Researcher: Which surface does this nanobody cover on its target, the exodeoxyribonuclease VII small subunit from a Clostridiaceae bacterium?

The target sequence is MKKEKSKLEELIIDKEPESFQKALDEIAKIVDELESTQNDLERSVKLFKRGSFLNKWAEAYLNEMEEEIKKITDSEV

The starting binder is QVQLVESGGGLVRTGGSLRLSCAASGSGIGRYARKWYRQAPGLQREWIATIFSTGGTVYASSVEGRFTGSRENEETVYLYLNNLEPEDTAVYYCEVPDPKTGVSYWGQGTQVTVSS

Structure prediction before any mutation:
């Protein structure tokens, strides 16, 4: 009896991650899966699109945190 | 009293543009991130943009390059809708998730209709 990942992985390309840490965790899983699925072009394209979105989201989040820190540093003490 | 109000929707032709507004008042909630969603008839509500508290933005790929969000001030954000297509027809909602309580506040929505 083979164990198979029977559900099609439902990649919602444009879903916001719940947190920065979850975005990083998902990116790591995407990288791992891309390394193991090079023979599935359709799946690889979806994984790359999802990873690209997560990277853009994570960058925007980090820029936001940097700006918040600047405002705290500039406005207090 | 917390209140979110969307406005600026309307009827436009394909290729047209609109500017949506979301005004948030009460309890200082306007300083938090502001999110835009839309819901087309018969479909689930979909996220389309986040405008962070300091003005940074991120978009769903379906609207990136065509829609631009901006924060005017703590109370008001805009969403500029450009190159509209019939598939953009939906009710557009804004949301403020309150990170202190976990409660989300929503407006009543503004209708955008794009005609061929």
């Amino acid at each position: 009896m083979k164990k198979e990942k029977s559900k099609l992985e439902e990649l919602i390309i444009d879903k916001e991650p719940e947190s920065f840490q979850k975005a990083l965790d998902e990116i790591a899983k995407i990288v791992d899966e891309l390394e193991s699925t090079q023979n599935d072009l359709e799946r690889s394209v979806k994984l790359f699109k999802r990873g690209s979105f997560l990277n853009k989201w994570a960058e925007a989040y980090l820029n936001e945190m940097e700006e918040e820190i600047k405002k705290i540093t500039d406005s207090e003490v | 009293q917390v209140q979110l109000v969307e406005s600026g929707g309307g009827l436009v032709r394909t290729g047209g543009s609109l500017r949506l507004s979301c005004a948030a008042s009460g309890s200082g909630i306007g300083r938090y991130a502001r999110k835009w969603y839309r819901q087309a008839p018969g479909l689930q509500r979909e996220w389309i943009a986040t405008i962070f508290s300091t003005g940074g933005t991120v978009y769903a790929s379906s609207v990136e390059g065509r829609f631009t969000g901006s924060r005017e001030n703590e109370e008001t954000v805009y969403l500029y809708l450009n190159n509209l297509e019939p598939e953009d027809t939906a009710v557009y909602y804004c949301e403020v998730p309150d990170p202190k309580t976990g409660v989300s506040y929503w407006g009543q929505g503004t209708q955008v209709t794009v005609s061929s």

Modeller: It covers a helical stretch, running from aromatic Phe53, Trp57 and Tyr61 to acidic Glu64, Glu67 and Glu68, plus loop residues Asp14 and Glu16. Numbering is sequential along each chain, without an antibody scheme. All structures and binding changes here are computed predictions, not measurements. Each step modifies the best binder so far, the reference, and is compared with it.

Researcher: Comment on whether Gly55Pro + Tyr59Trp favours or disfavours binding.

Modeller: It strongly disfavours predicted binding. In CDR2, Gly55 only grazes the target's Glu64, and Tyr59 its Phe53. The variant has no reliable pose. Proline may restrict the loop, or tryptophan may crowd it, but the pair cannot separate these explanations.

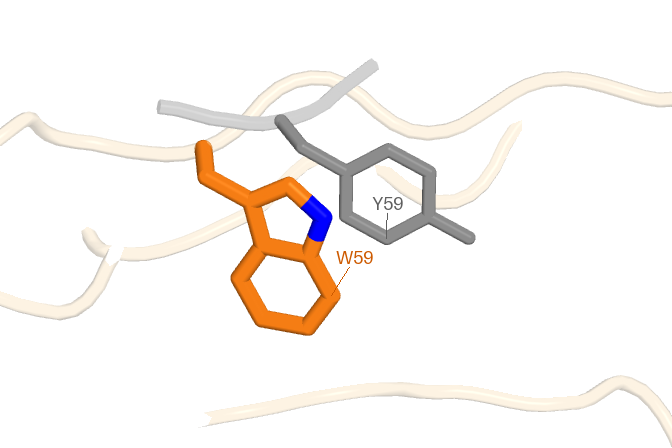
Tyr59Trp, with no target residue close enough to draw; close-ups show old side chains in gray, new ones in orange and target residues in blue. The close-ups each come from a single predicted structure, whose polar contacts are dashed; the text follows the consensus of the predictions, so the two can differ.

Researcher: Will the target be bound less tightly after Ala33Trp + Phe52Met?

Modeller: No, more tightly, as modelled. Ala33 in CDR1 has no steady contact, whereas tryptophan lies against the target's Trp57 and Tyr61. Met52 in CDR2 keeps phenylalanine's contacts with target Ala60, Tyr61 and Glu64. Covering more aromatic surface plausibly outweighs the binder's Ser53 and Thr54 losing touch with target Glu68, though neither replacement earns credit alone. This becomes the reference.

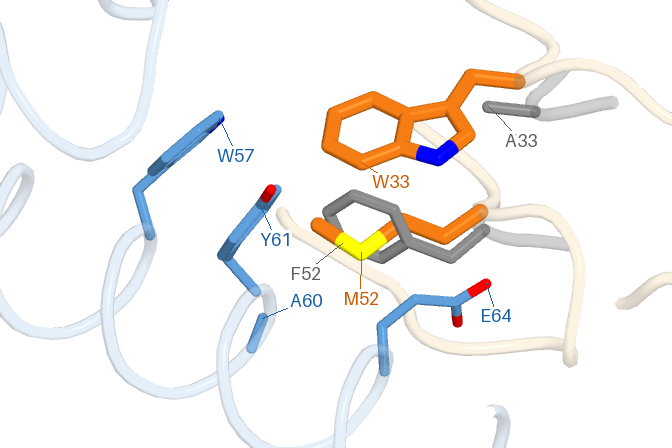
Ala33Trp + Phe52Met, with target Trp57, Ala60, Tyr61 and Glu64.

Researcher: Would you expect Gly56Ile to loosen the binder's hold?

Modeller: No, it is predicted to tighten it. Gly56 in CDR2 merely brushes the target's Glu64, while isoleucine rests against its Ala60, Asn63 and Glu64. A branched hydrophobic side chain seems to fill vacant space along the helix. Ile56 joins the reference.

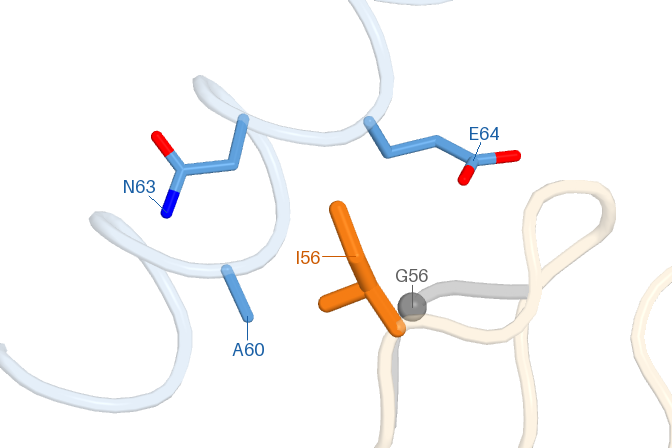
Gly56Ile, with target Ala60, Asn63 and Glu64.

Researcher: Does Lys100Tyr favour or disfavour binding?

Modeller: It does neither in the prediction. Neither side chain at this CDR3 position makes steady contact with the target, which probably explains why trading a charge for a ring matters so little. The reference keeps Lys100.

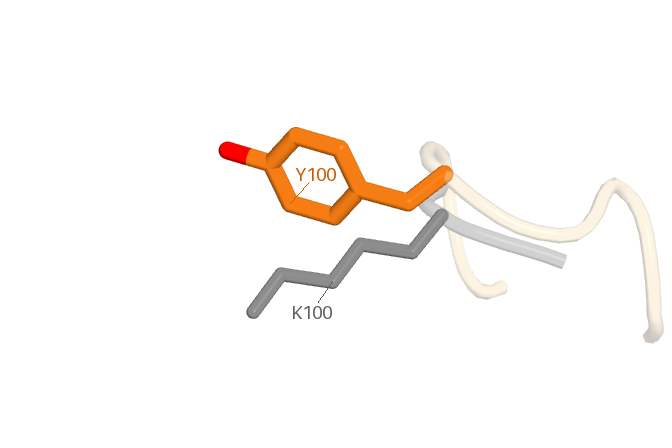
Lys100Tyr, with no target residue near enough to show.

Researcher: Is the target bound less tightly after Thr54Met + Lys100Tyr?

Modeller: No, about equally tightly, by the prediction. Thr54 in CDR2 touches target Glu64 and Glu67, hydrogen bonding to Glu64 through both backbone and side chain. Methionine gives up the side-chain bond but also reaches target Glu68 and Lys71, perhaps an even trade. Tyr100 still finds no partner, and neither replacement is kept.

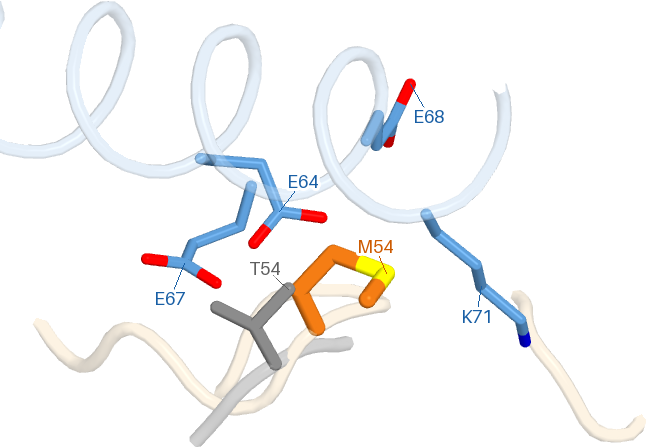
Thr54Met, with target Glu64, Glu67, Glu68 and Lys71.

Researcher: Would Arg34Met + Thr54Met loosen the hold?

Modeller: No, the modelled hold is essentially unchanged. Met54 makes the same trade, and position 34 in CDR1 has no steady contact before or after. The binder's Arg31 comes near the target's Lys71, a pairing of like charges, without evident net cost. The reference stands.

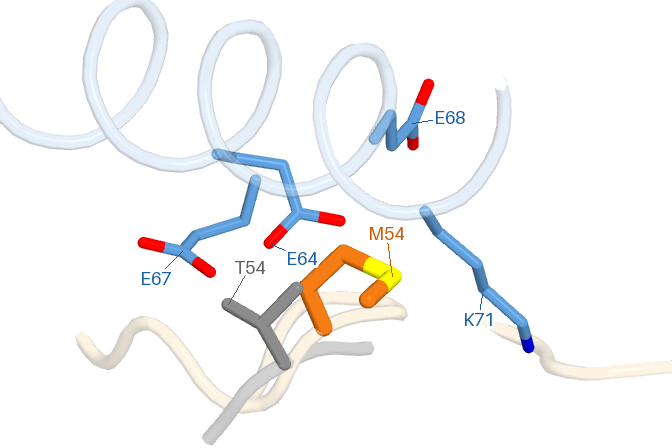
Thr54Met beside target Glu64, Glu67, Glu68 and Lys71.

Researcher: Comment on whether Arg34Met alone favours binding.

Modeller: It neither favours nor disfavours predicted binding. Met34 stays off the interface. The binder's Arg31 again approaches target Lys71, while its Ser53 gains hydrogen bonds to target Glu64 and Glu68. These shifts may cancel or simply be too small to matter. Arg34 stays.

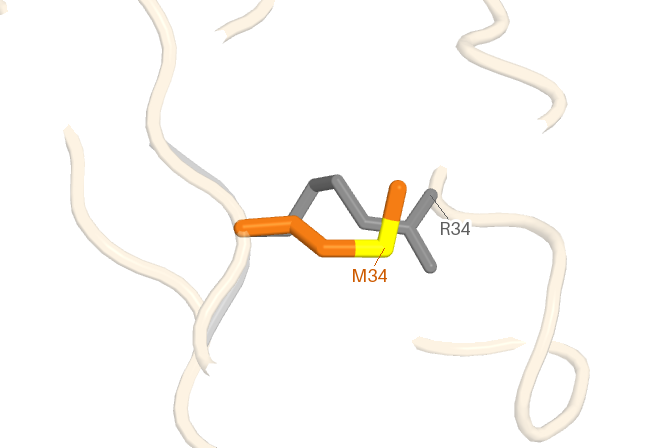
Arg34Met, with no target residue within drawing range.

Researcher: Will binding be less tight after Thr50Tyr + Ile56Leu?

Modeller: Yes, far less tight in the prediction. Thr50 in CDR2 normally hydrogen bonds to the target's Glu16, and Ile56 fits against its helix. The variant finds no dependable placement. Tyrosine may be too large for threonine's spot, or leucine's different branching may fit poorly.

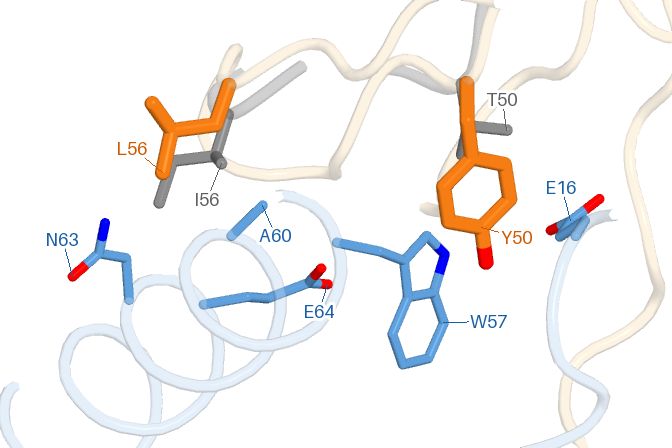
Thr50Tyr + Ile56Leu, with target Glu16, Trp57, Ala60, Asn63 and Glu64.

Researcher: Would you expect Ser53Arg + Val58Leu to loosen the hold?

Modeller: Yes, the computed hold loosens greatly. Arg53 keeps serine's backbone hydrogen bond to target Glu64 and adds salt bridges to Glu64 and Glu68. Leu58, also in CDR2, extends valine's contact with target Trp57 to Phe53 and Lys56. The binder's Trp33 gains a hydrogen bond to target Glu64, while Met52 loses target Tyr61. These mostly richer contacts do not explain the drop, and the pair is discarded.

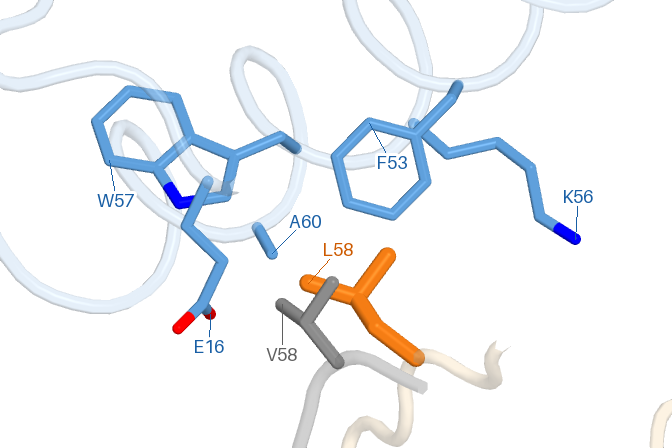
Val58Leu, with target Glu16, Phe53, Lys56, Trp57 and Ala60.

Researcher: Does Met52Arg + Thr54Arg favour or disfavour binding?

Modeller: It heavily disfavours modelled binding. No convincing complex emerges to replace the contacts of Met52 with target Ala60, Tyr61 and Glu64, or of Thr54 with Glu64 and Glu67. Arginine might seem suited to nearby glutamates, but burying its charge against alanine and tyrosine could be costly. Either replacement may be responsible.

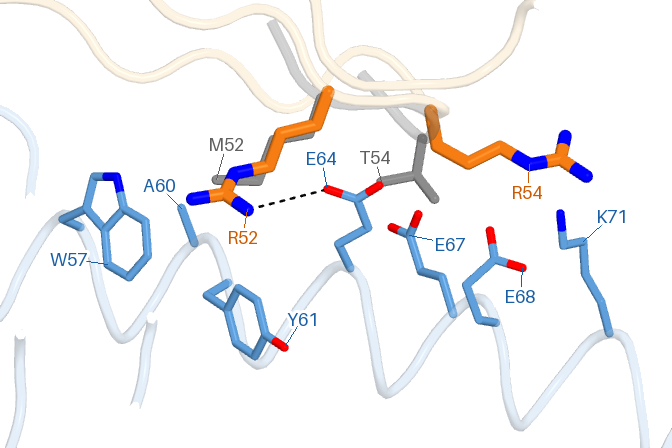
Met52Arg + Thr54Arg, with target Trp57, Ala60, Tyr61, Glu64, Glu67, Glu68 and Lys71.

Researcher: Will the target be bound less tightly after Thr54Arg + Ile56Leu?

Modeller: Yes, much less tightly, as predicted. Both original residues touch the target's Glu64, and without them the pose is uncertain. Each replacement has now appeared in two unfavourable pairs, which makes both suspect without isolating either. The reference is unchanged.

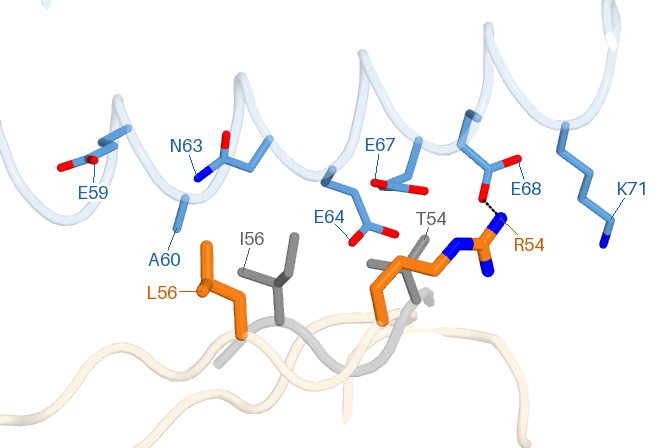
Thr54Arg + Ile56Leu, with target Glu59, Ala60, Asn63, Glu64, Glu67, Glu68 and Lys71.

Researcher: Would Thr50Lys + Ser53Thr loosen the hold?

Modeller: Yes, the predicted hold loosens sharply. The reference bonds to target Glu16 through Thr50 and to target Glu64 through the backbone of Ser53, but this variant has no trustworthy pose. Lysine could be too long despite its complementary charge, or threonine's extra methyl could disturb the loop.

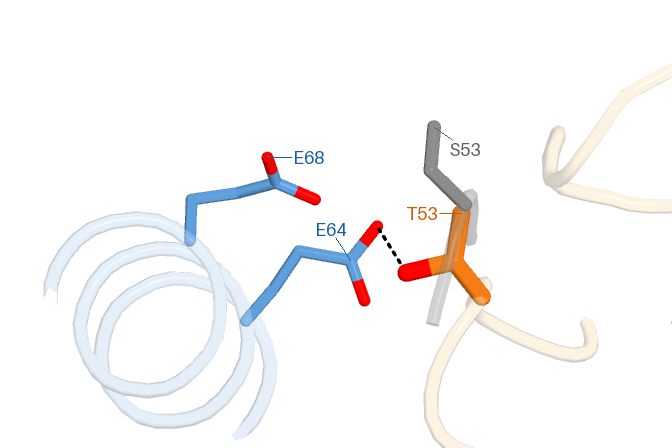
Ser53Thr, with target Glu64 and Glu68.

Researcher: Comment on how Lys35Glu + Tyr59Glu affects binding.

Modeller: It strongly disfavours binding in the model. Lys35 in CDR1 forms a salt bridge with target Glu16, and Tyr59 lightly touches target Phe53. The variant cannot be placed reliably. Reversing the charge at 35 would plausibly turn attraction into repulsion, though Glu59 may contribute too.

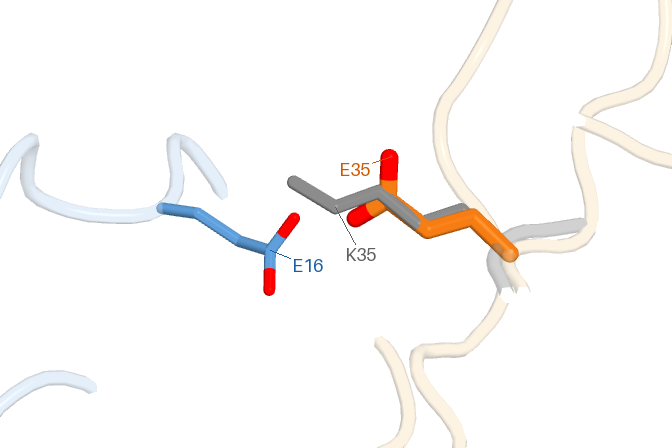
Lys35Glu laid onto the earlier design's pose, with target Glu16.

Researcher: Is the target bound less tightly after Lys35Pro?

Modeller: Yes, far less tightly by prediction. This single replacement leaves no credible pose. Proline cannot form the salt bridge to target Glu16 and may also distort the binder's backbone. Both variants lacking Lys35 fare badly, consistent with that charge pair being an anchor.

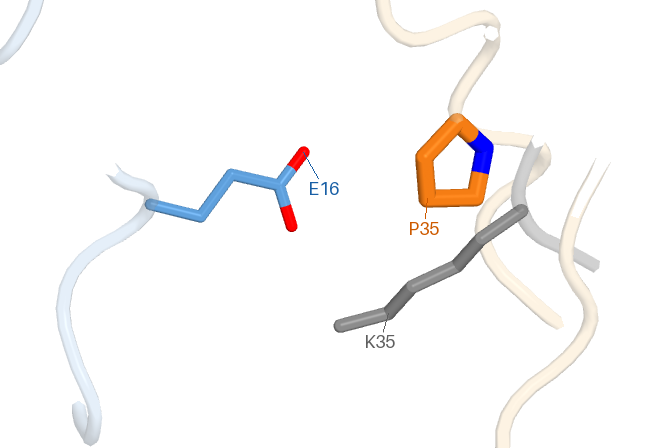
Lys35Pro, with target Glu16.

Researcher: Would you expect Tyr59Phe to loosen the hold?

Modeller: No, the expected hold is about the same. Phenylalanine grazes the target's Phe53 just as tyrosine does, so the hydroxyl appears dispensable. With nothing gained, the reference retains Tyr59.

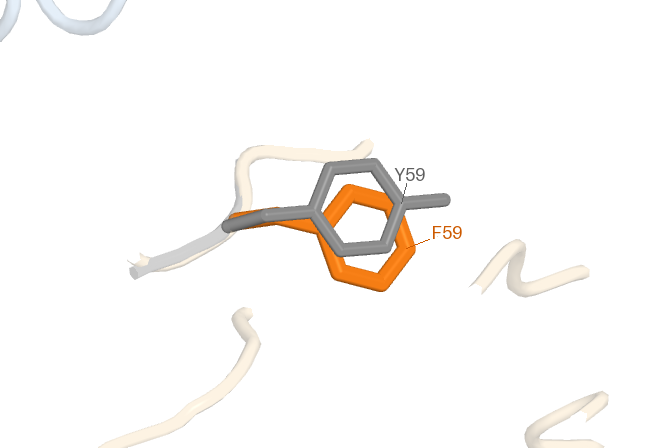
Tyr59Phe, with no target residue close enough to appear.

Researcher: Does Ile56Tyr + Val58Leu favour or disfavour binding?

Modeller: It greatly disfavours computed binding. Ile56 normally sits against target Ala60, Asn63 and Glu64, and Val58 against Trp57. With both enlarged, no pose is well supported. Crowding is a reasonable guess, and Leu58 features in a second large drop, though never alone.

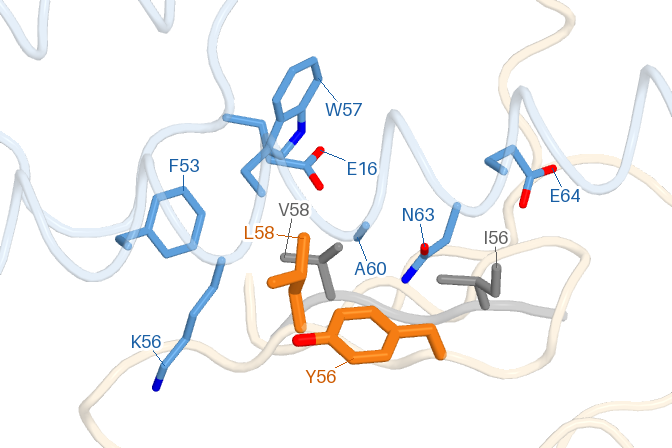
Ile56Tyr + Val58Leu, with target Glu16, Phe53, Lys56, Trp57, Ala60, Asn63 and Glu64.

Researcher: Will binding be less tight after Thr50Tyr alone?

Modeller: Yes, it is predicted to be far weaker. Replacing the threonine that bonds to target Glu16 is enough to leave the complex unresolved. Together with the lysine variant, this suggests there is room only for a small side chain. It also means the Thr50Tyr + Ile56Leu result says little about leucine.

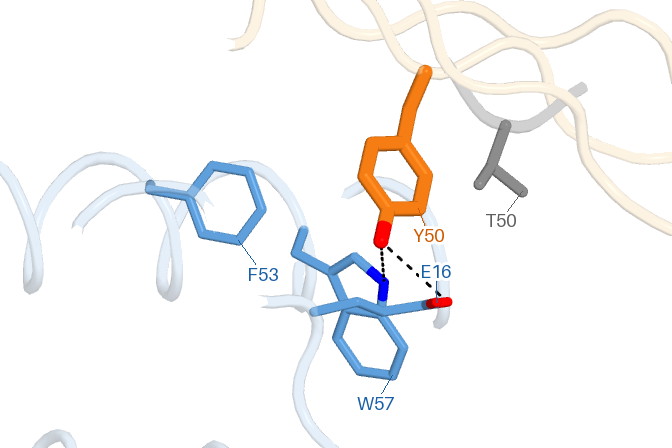
Thr50Tyr, with target Glu16, Phe53 and Trp57.

Researcher: Would Thr54Lys loosen the hold?

Modeller: Yes, the modelled hold loosens. Lysine keeps the backbone bond to target Glu64 and gains a salt bridge with Glu68, but loses threonine's side-chain hydrogen bond and approaches the target's Lys71. Methionine loses that bond without a net penalty, so repulsion from Lys71 is a plausible cause, which would also fit the arginine pairs. Lys54 is not kept.

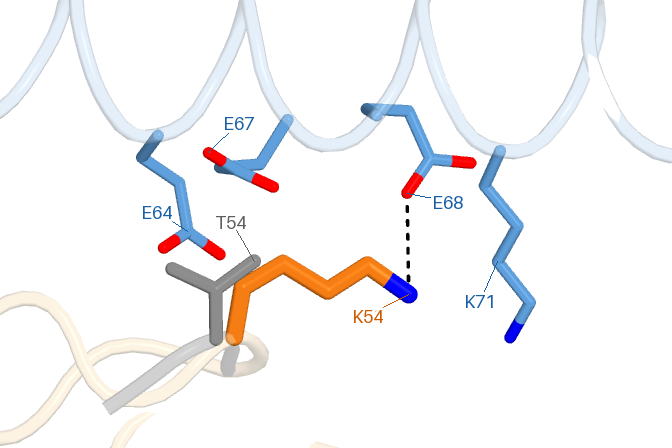
Thr54Lys, with target Glu64, Glu67, Glu68 and Lys71.

Researcher: Comment on whether Thr54Met + Pro97Ala favours or disfavours binding.

Modeller: It favours predicted binding. Met54 again exchanges a side-chain hydrogen bond for wider contact, spanning target Glu64, Glu67, Glu68 and Lys71. Position 97 in CDR3 has no steady contact as proline or alanine. Since the other Met54 pairs are neutral, the contacts do not explain the gain. Alanine might relax CDR3, but the credit belongs to the pair, which enters the reference.

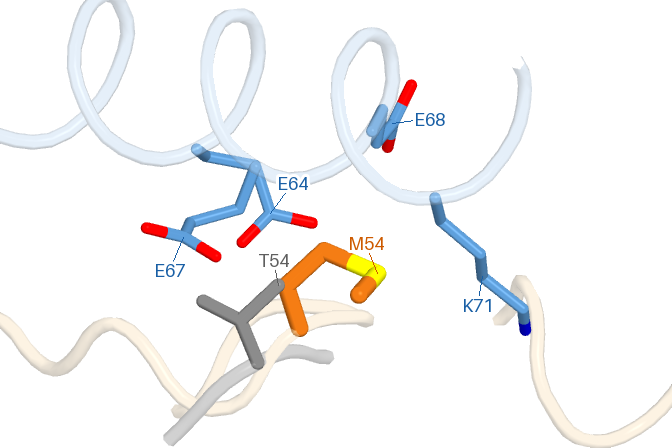
Thr54Met alongside target Glu64, Glu67, Glu68 and Lys71.

Researcher: Which design is best overall?

Modeller: The one carrying Ala33Trp + Phe52Met + Thr54Met + Gly56Ile + Pro97Ala. Its predicted binding is far better than the starting binder's, although the modelled interface is only moderately certain.

Its sequence is QVQLVESGGGLVRTGGSLRLSCAASGSGIGRYWRKWYRQAPGLQREWIATIMSMGITVYASSVEGRFTGSRENEETVYLYLNNLEPEDTAVYYCEVADPKTGVSYWGQGTQVTVSS

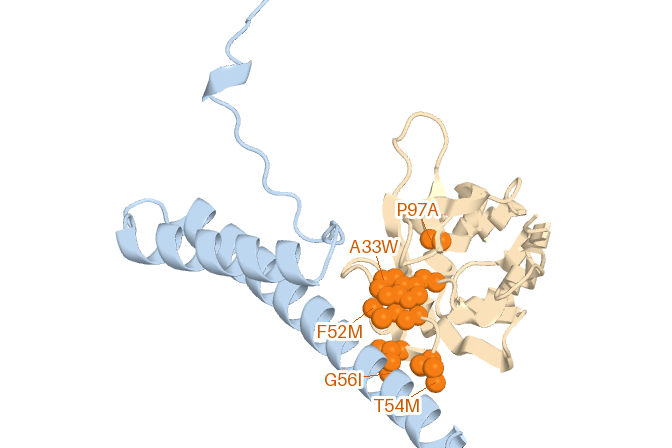
The whole final complex, with the target pale blue, the binder pale orange and side chains that differ from the start as orange spheres.

Researcher: What does this target want from a binder?

Modeller: At the target's loop, the predictions favour positive Lys35 and small, polar Thr50 facing Glu16. The binder's framework contributes too, though no step varies it: Trp47 touches target Asp14, Glu16 and Phe53, Ala60 and Ser61 meet target Asp14, and the binder's Glu64 pairs with target Lys56.

Along the helix, they favour uncharged packing: the binder's aromatic Trp33 against target Trp57 and Tyr61, flexible Met52 and branched Ile56 around target Ala60, and compact Val58 on Trp57. The backbone at binder positions 53 and 54 bonds to target Glu64, with serine at 53 and either threonine or methionine at 54, the best design pairing methionine with Ala97.

They disfavour losing Lys35, adding bulk at 50 and putting a positive charge at 54. Arginine at 52 or 53 and leucine at 58 also warrant caution, though that evidence comes only from pairs. Even on this acidic surface, an added salt bridge does not guarantee better predicted binding.